# Editing an antibody against a bacterial epimerase/dehydratase

The target is a bacterial protein of the NAD-dependent epimerase/dehydratase family, possibly just one domain of it. The site spans two helix ends, their adjoining loops and a largely hydrophobic patch near the N-terminus.

Target sequence: MRVFLTGSTGFIGGSLATELLRSGHEVVGLTRSPAAVKPLAELGVEPVVGSLDDPVLLAREAARADAVINAADSDHHGAVVALSEALAGSGKPLLHTSVQHRGG

Starting antibody Fv: VH: QVQLQQPGAELVKPGASVKLSCKASGYTFTKHVMNWVKQRPGQGLEWIGNVIPRFDEINYNEKFKNKATLTVDTSSSTAYMQLSSLTSDDSAFYYCVRMKNGNLDYWGQGTLVTVSA VL: EIVMTQAAPSVPVTPGESVSISCRSSKSLKDFFGFIQLNWFLQRPGQSPQLLIYRLSNRYSGVPDRFSGSGSETAFTLRTSRVEAEDVGVYYCMQNVQSPYTFGSGTKLELK

Co-folded model of the target and the binder:
């Protein structure tokens, strides 16, 4: 699968990217930092420079993916809306994660 | 154009070892997982294991962990499988198979290993 | 390990007929994302296997639209409409939700 992953340079996002790559999936990772482009590419992640504040970018990358994981910030309403609307009616999974897990 | 080049045949003696090669071209070798599959003539398919070149990781089917050794040479985009202590049960076609996006989407033509005294 | 069962070893067919090939798994093939990781391969005589269907129902690139896959989490069907001579061969189902990856025993599609 092609998976669009936000928070790709964070601890949780980076761990998810590695597990997806081990399973033979393609990972597209959002990063705010141009400096992360080379390290992400060396890991095997296709980097996309941008932010959660860019709903057009989020919608475009979500539409190109088979699945989306938001590992950056599930409380970012604009990002959640943009991702949800881009995947509406498609049957594609959208997963949100948090650092403390759902119960905590 | 994707290619997985395998030698067509290997004739080997019982008790020996053989090292099978799979040279990949037409894609970035380290981007995708390489699998190996056994097929005895006229029979079904068995997954042997895979190599994840980016992480230098190897996963084996338990049935083959003492029979097969999987390696890669990323500089030559080549995957290898060594089969040890060969018996007649090892006579089979052996395929290398690319896994892209989780799919076994491109198969080599296979190497026929024949174990004969 | 997950056992894949193809109960029919062969299915005789006349060109132009529609045919279904069945496969069952001993466990659910649903992955973390909710996709069913069931795949179908065709091996024509003298050739290596070729991917036909991935993730239950998706046709691989270049596969004719007369091939379709369907099923539940543990019971699967490959259907081909209007069988052609080039469709002769052995069809394998395969799961890749859990290591070791496992194949069904194959179902040979034969001309009557």
């Amino acid at each position: 699968m092609r998976v669009f992953l936000t928070g790709s340079t964070g601890f949780i996002g980076g761990s998810l990217a590695t597990e997806l790559l081990r399973s033979g999936h393609e990972v597209v990772g959002l990063t705010r930092s141009p400096a992360a482009v080379k390290p992400l590419a060396e890991l095997g992640v296709e980097p996309v420079v941008g932010s959660l504040d860019d709903p057009v970018l989020l919608a475009r990358e979500a539409a190109r993916a088979d699945a989306v994981i938001n590992a950056a910030d599930s409380d970012h309403h604009g990002a959640v809306v943009a991702l949800s609307e881009a995947l509406a009616g498609s049957g594609k999974p959208l997963l949100h994660t948090s650092v403390q897990h759902r119960g905590g | 154009q994707v290619q997985l080049q395998q030698p067509g045949a290997e004739l080997v003696k019982p008790g020996a070892s053989v090292k099978l090669s799979c040279k990949a071209s037409g894609y970035t070798f380290t981007k995708h997982v390489m699998n190996w599959v056994k097929q005895r003539p006229g029979q079904g398919l068995e997954w042997i294991g895979n190599v994840i070149p980016r992480f230098d990781e190897i996963n084996y089917n338990e049935k083959f962990k003492n029979k097969a050794t999987l390696t890669v040479d990323t500089s030559s985009s080549t995957a290898y499988m060594q089969l040890s202590s060969l018996t007649s049960d090892d006579s089979a076609f052996y395929y290398c198979v690319r896994m892209k996006n989780g799919n076994l989407d491109y198969w080599g033509q296979g190497t026929l290993v024949t174990v004969s005294a | 390990e997950i056992v894949m069962t193809q109960a029919a070893p062969s299915v005789p067919v006349t060109p132009g007929e529609s045919v279904s090939i069945s496969c069952r798994s001993s466990k659910s093939l649903k992955d973390f994302f909710g996709f069913i990781q069931l795949n179908w391969f065709l091996q024509r005589p003298g050739q290596s296997p070729q991917l036909l269907i991935y993730r239950l129902s998706n046709r691989y690139s270049g596969v004719p639209d007369r091939f379709s896959g369907s099923g539940s989490e543990t019971a699967f069907t490959l259907r081909t409409s209007r069988v052609e001579a080039e469709d002769v061969g052995v069809y394998y189902c395969m799961q890749n939700v859990q290591s070791p990856y496992t194949f069904g025993s194959g179902t040979k599609l034969e001309l009557k």

Numbering runs sequentially along each chain. Every structure here, and every gain, loss or tie, is computed rather than measured.

At the start, heavy I52, F55 and E57 surround target R22, heavy N101 and G102 pair with the target's backbone, and light F32, F33 and F35 cover the hydrophobic patch. Each trial edits the working design, meaning the best one so far.

## Heavy R54Q/light F35W

Suppose we swap in heavy R54Q/light F35W. Is that an upgrade? No, it is a large predicted downgrade.

Heavy R54 hydrogen-bonds to the backbone of target E42 and L43, while light F35 rests against target M1 and P93. Glutamine may fall short, or tryptophan may crowd the patch, but the variant has no reliable pose to check.

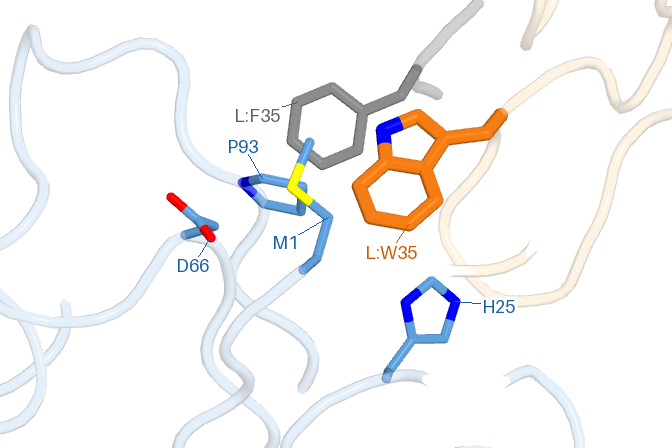
Light F35W near target M1 and P93, with the old side chain gray, the new one orange and target residues blue. These views use one predicted model apiece and draw its polar contacts as dashes; only those that persist from model to model count as bonds in the text.

## Heavy E57W/N101T

With heavy E57W/N101T, is the complex more or less stable? Less stable, by prediction.

Tryptophan cannot keep heavy E57's salt bridge to target R22, and branched threonine might disturb heavy N101's backbone bonds to target M1 and G24. The new contacts are uncertain, and either edit could be responsible.

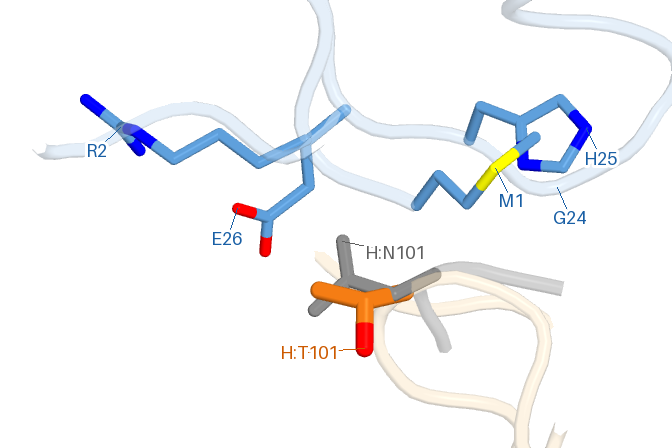
Heavy N101T beside target M1, R2 and G24.

## Heavy F55S

Does heavy F55S impair binding? Yes, predicted binding suffers.

The phenylalanine lies against target T18, L21 and R22. The variant cannot be placed confidently, but small, polar serine probably leaves this helix surface uncovered.

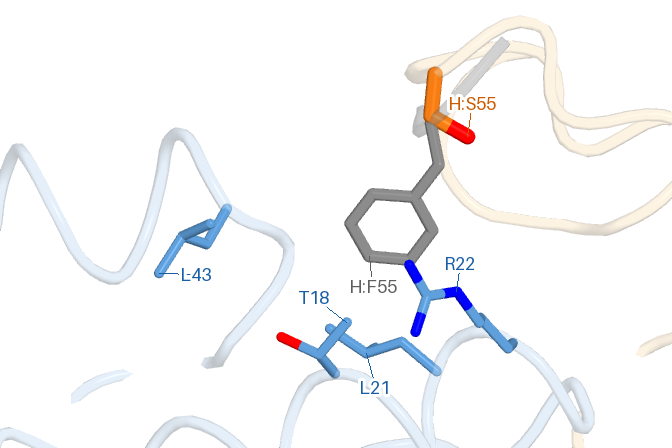
Heavy F55S laid onto the earlier pose, near target T18, L21 and R22.

## Heavy G102S/light F35D

Does heavy G102S/light F35D leave affinity intact? No, predicted affinity drops sharply.

Heavy G102 bonds to the backbone of target G24, and serine could alter that geometry. Aspartate puts a charge where light F35 meets nonpolar target M1 and P93. Without a dependable structure, both explanations remain guesses.

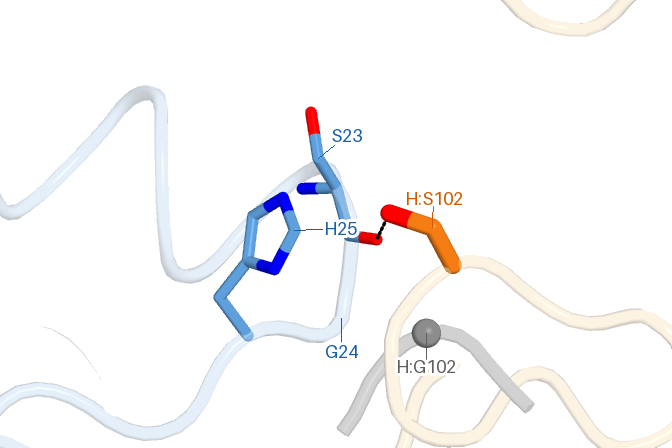
Heavy G102S beside target S23, G24 and H25.

## Heavy R54E/light F35Y

Can heavy R54E/light F35Y be regarded as beneficial? No, it is predicted to be detrimental.

Glutamate cannot donate arginine's hydrogen bonds to the backbone of target E42 and L43, and tyrosine adds a hydroxyl near the hydrophobic patch. Either could hurt, though no clear binding pose emerges.

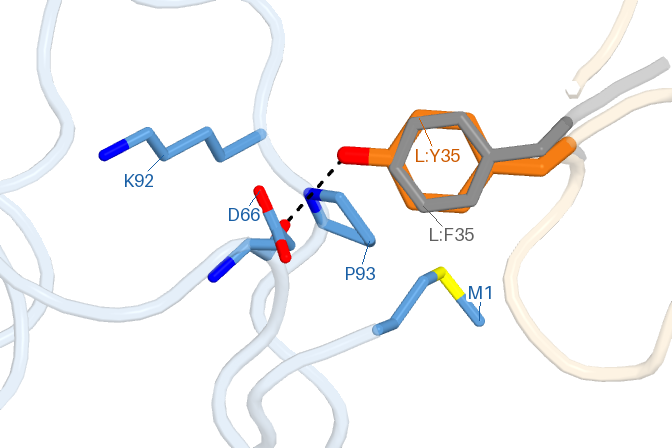
Light F35Y near target M1, D66 and P93.

## Heavy N101R/G102Y

Suppose we try heavy N101R/G102Y. Is that an upgrade? Yes, a predicted upgrade, and both edits enter the working design.

Heavy R101 keeps the backbone bond to target M1, loses the one to G24 and forms a salt bridge with E26, despite the nearby positive charge of target R2. Heavy Y102 retains its backbone bond to target G24 and adds packing against S23 and H25. Both longer side chains may contribute.

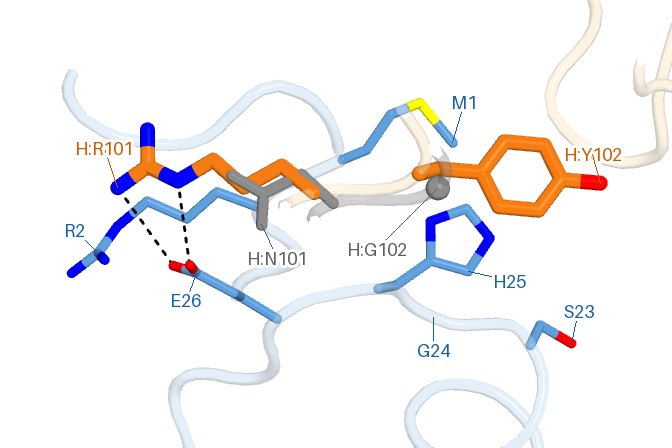
Heavy N101R/G102Y with target M1, R2 and S23 through E26.

## Heavy R54Y

Does heavy R54Y make the complex more or less stable? The modelled complex is less stable.

In the working design, the arginine bonds to the backbone of target E42 and touches G44. Tyrosine bonds to the backbone of target A41, E42 and G44 and packs more widely, so contacts alone do not explain the loss. Perhaps positive charge better suits the carbonyls at this helix end.

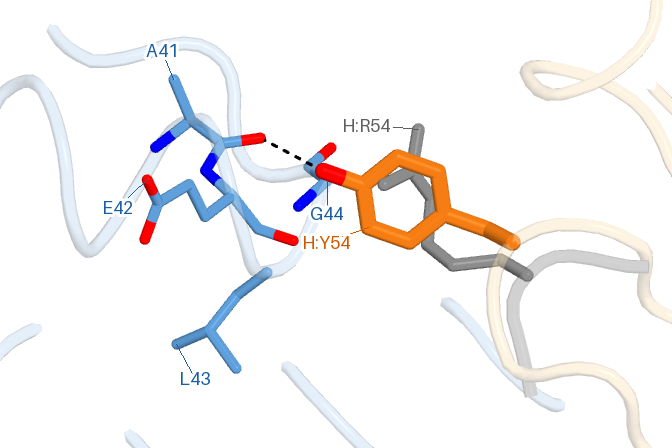
Heavy R54Y beside target A41 through G44.

## Heavy E57D/light R55Y

Does heavy E57D/light R55Y impair binding? Yes, predicted binding is badly impaired.

Both original residues form salt bridges, heavy E57 with target R22 and light R55 with target D66. Aspartate has less reach and tyrosine has no charge, so both bridges may fail, although the pose is unresolved.

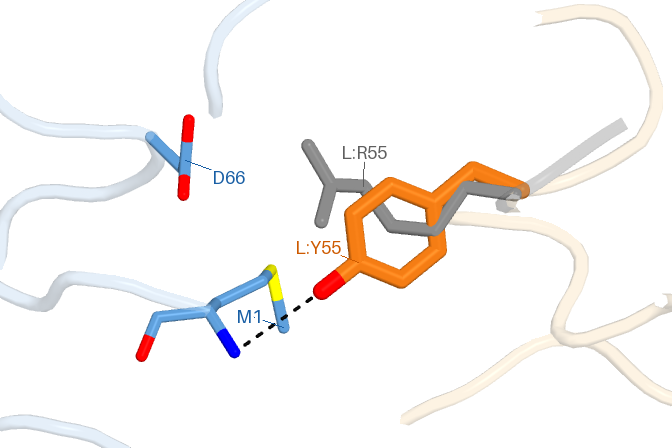
Light R55Y near target M1 and D66.

## Heavy V33H

Does heavy V33H leave affinity unchanged? No, predicted affinity increases, and the edit is carried forward.

Valine only grazes target G24. Histidine hydrogen-bonds to the backbone of target L21 and settles against R22, S23 and G24. It appears to fill an underused space while supplying a polar partner for exposed backbone.

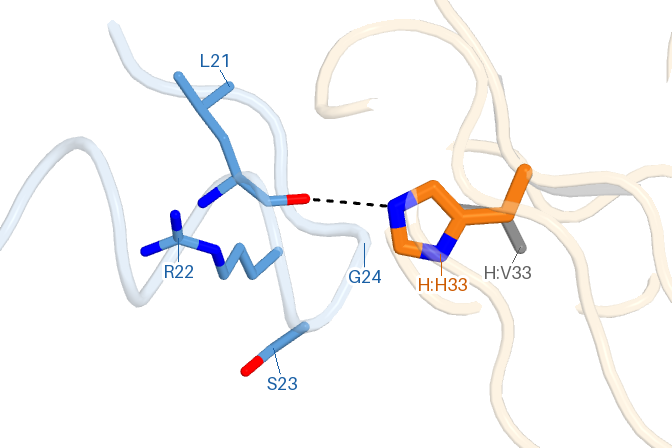
Heavy V33H beside target L21 through G24.

## Heavy H33V/I52Y

Is heavy H33V/I52Y beneficial for engaging the target? No, it is predicted to be strongly detrimental.

Restoring valine gives up histidine's hydrogen bond and packing, which likely explains part of the loss. Heavy Y52 reaches target L21 as well as R22, but heavy F55 loses target T18, and heavy R101 switches its salt bridge from target E26 to D66. The interface seems to shift.

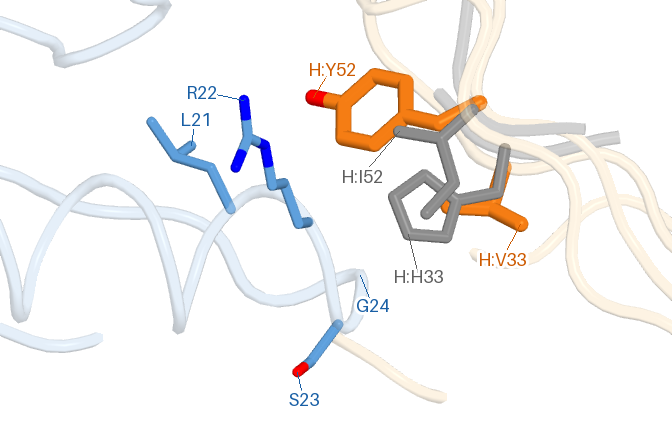
Heavy H33V/I52Y with target L21 through G24.

## Heavy F55M/light F35L

Suppose heavy F55M/light F35L goes in. Is that an upgrade? Yes, predicted binding improves, and the working design takes both edits.

Heavy M55 still covers target T18, L21 and R22, and light L35 still covers target M1 and P93. Elsewhere, light F33 gains target V3, heavy R54 loses contact with target L43, and light R55 loses its bridge to target D66. Nonaromatic hydrophobic side chains may fit more comfortably, but neither edit can be credited alone.

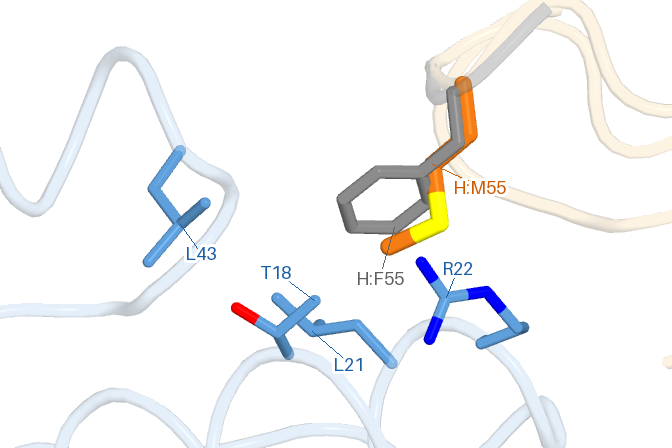
Heavy F55M near target T18, L21 and R22.

## Heavy R101I/light F33W

With heavy R101I/light F33W, is the complex more or less stable? It is computed to be far less stable.

Isoleucine cannot form the salt bridge to target E26. Light F33 nestles among target residues including V3, L20, I69 and L95, where tryptophan may be too large. No trustworthy pose settles the matter.

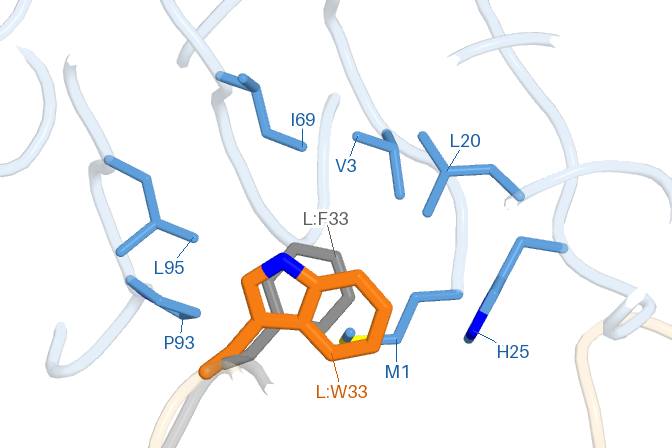
Light F33W laid onto the earlier pose, among target V3, L20, I69 and L95.

## Heavy K31S/light R55T

Does heavy K31S/light R55T impair binding? No, predicted binding is about the same, and the working design stays as it is.

Heavy K31 only brushes target E26, and light R55 now just leans on target M1. Neither replacement makes steady contact, and heavy Y102 loses its packing on target G24, suggesting that these contacts matter little here.

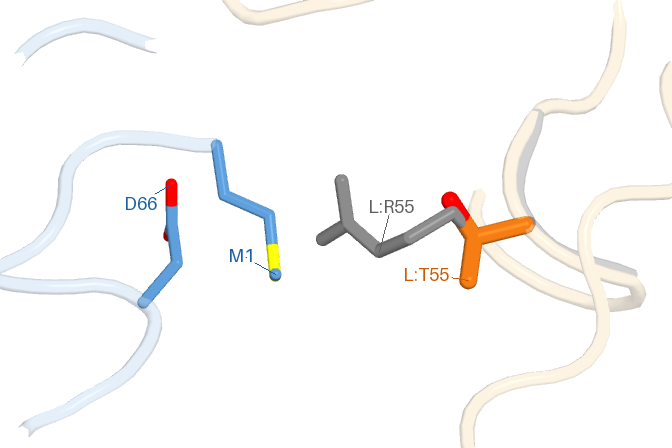
Light R55T near target M1 and D66.

## Heavy Y102N

Does heavy Y102N leave affinity intact? Yes, predicted affinity holds, and the working design keeps tyrosine.

Asparagine packs less widely but preserves the backbone bond to target G24 and the contact with H25, and bonds to the backbone of S23. Heavy R101 also regains a backbone bond to target G24. Hydrogen bonding may compensate for the missing ring.

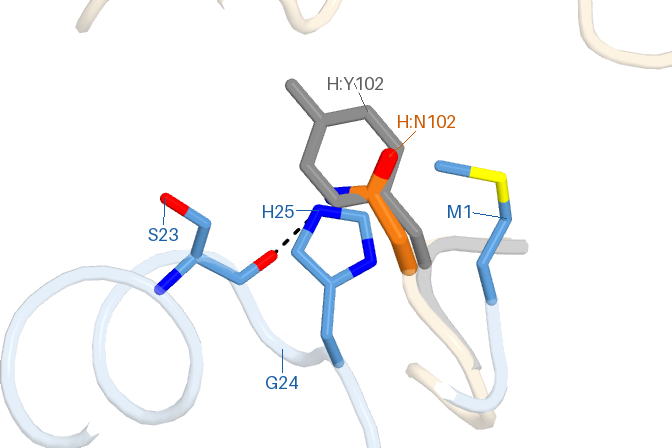
Heavy Y102N beside target S23, G24 and H25.

## Heavy H33L/M55F

Can heavy H33L/M55F be counted as beneficial? No, it is predicted to be detrimental.

Leucine touches only target G24 and lacks histidine's bond to target L21. Phenylalanine trades target T18 for L43. The lost hydrogen bond is a plausible cause, though the paired edits leave that open.

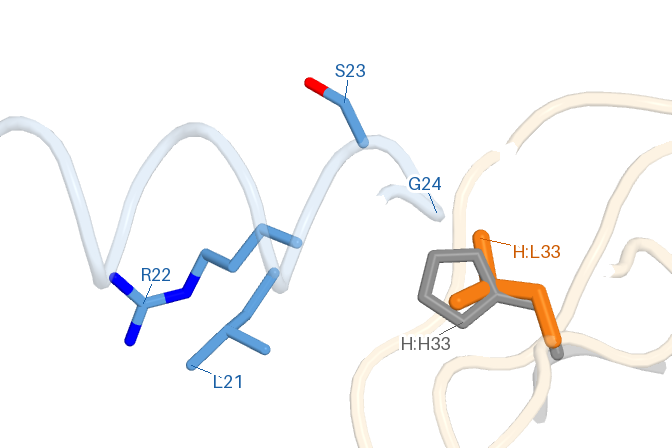
Heavy H33L beside target L21 through G24.

## What this target wants

The best design carries heavy V33H/F55M/N101R/G102Y and light F35L. It is predicted to bind far better than the start, with a confidently modelled interface.

Final sequence: VH: QVQLQQPGAELVKPGASVKLSCKASGYTFTKHHMNWVKQRPGQGLEWIGNVIPRMDEINYNEKFKNKATLTVDTSSSTAYMQLSSLTSDDSAFYYCVRMKRYNLDYWGQGTLVTVSA VL: EIVMTQAAPSVPVTPGESVSISCRSSKSLKDFFGLIQLNWFLQRPGQSPQLLIYRLSNRYSGVPDRFSGSGSETAFTLRTSRVEAEDVGVYYCMQNVQSPYTFGSGTKLELK

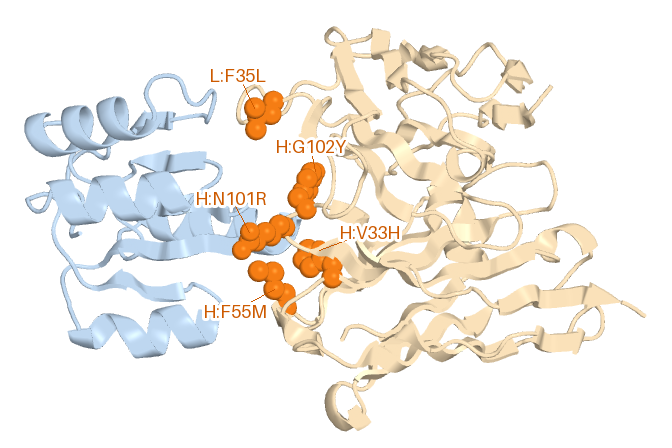
The final complex, with the target pale blue, the binder pale orange and the changed side chains as orange spheres.

Around target L21 to E26, the predictions favor backbone hydrogen bonds supported by packing: histidine at heavy 33, arginine at heavy 101, and tyrosine or asparagine at heavy 102. They also favor keeping arginine at heavy 54, a hydrophobic residue at heavy 55 and glutamate at heavy 57, facing target R22. On the hydrophobic patch, they favor phenylalanine at light 33 and leucine at light 35. The preferences at heavy 57 and 101 and on the light chain rest on paired edits.

Heavy 31 and light 55 appear tolerant in the final design. The predictions argue against serine at heavy 55 and tyrosine at heavy 54 and, more tentatively, against extra bulk at heavy 52 or light 33 and bulkier or charged residues at light 35.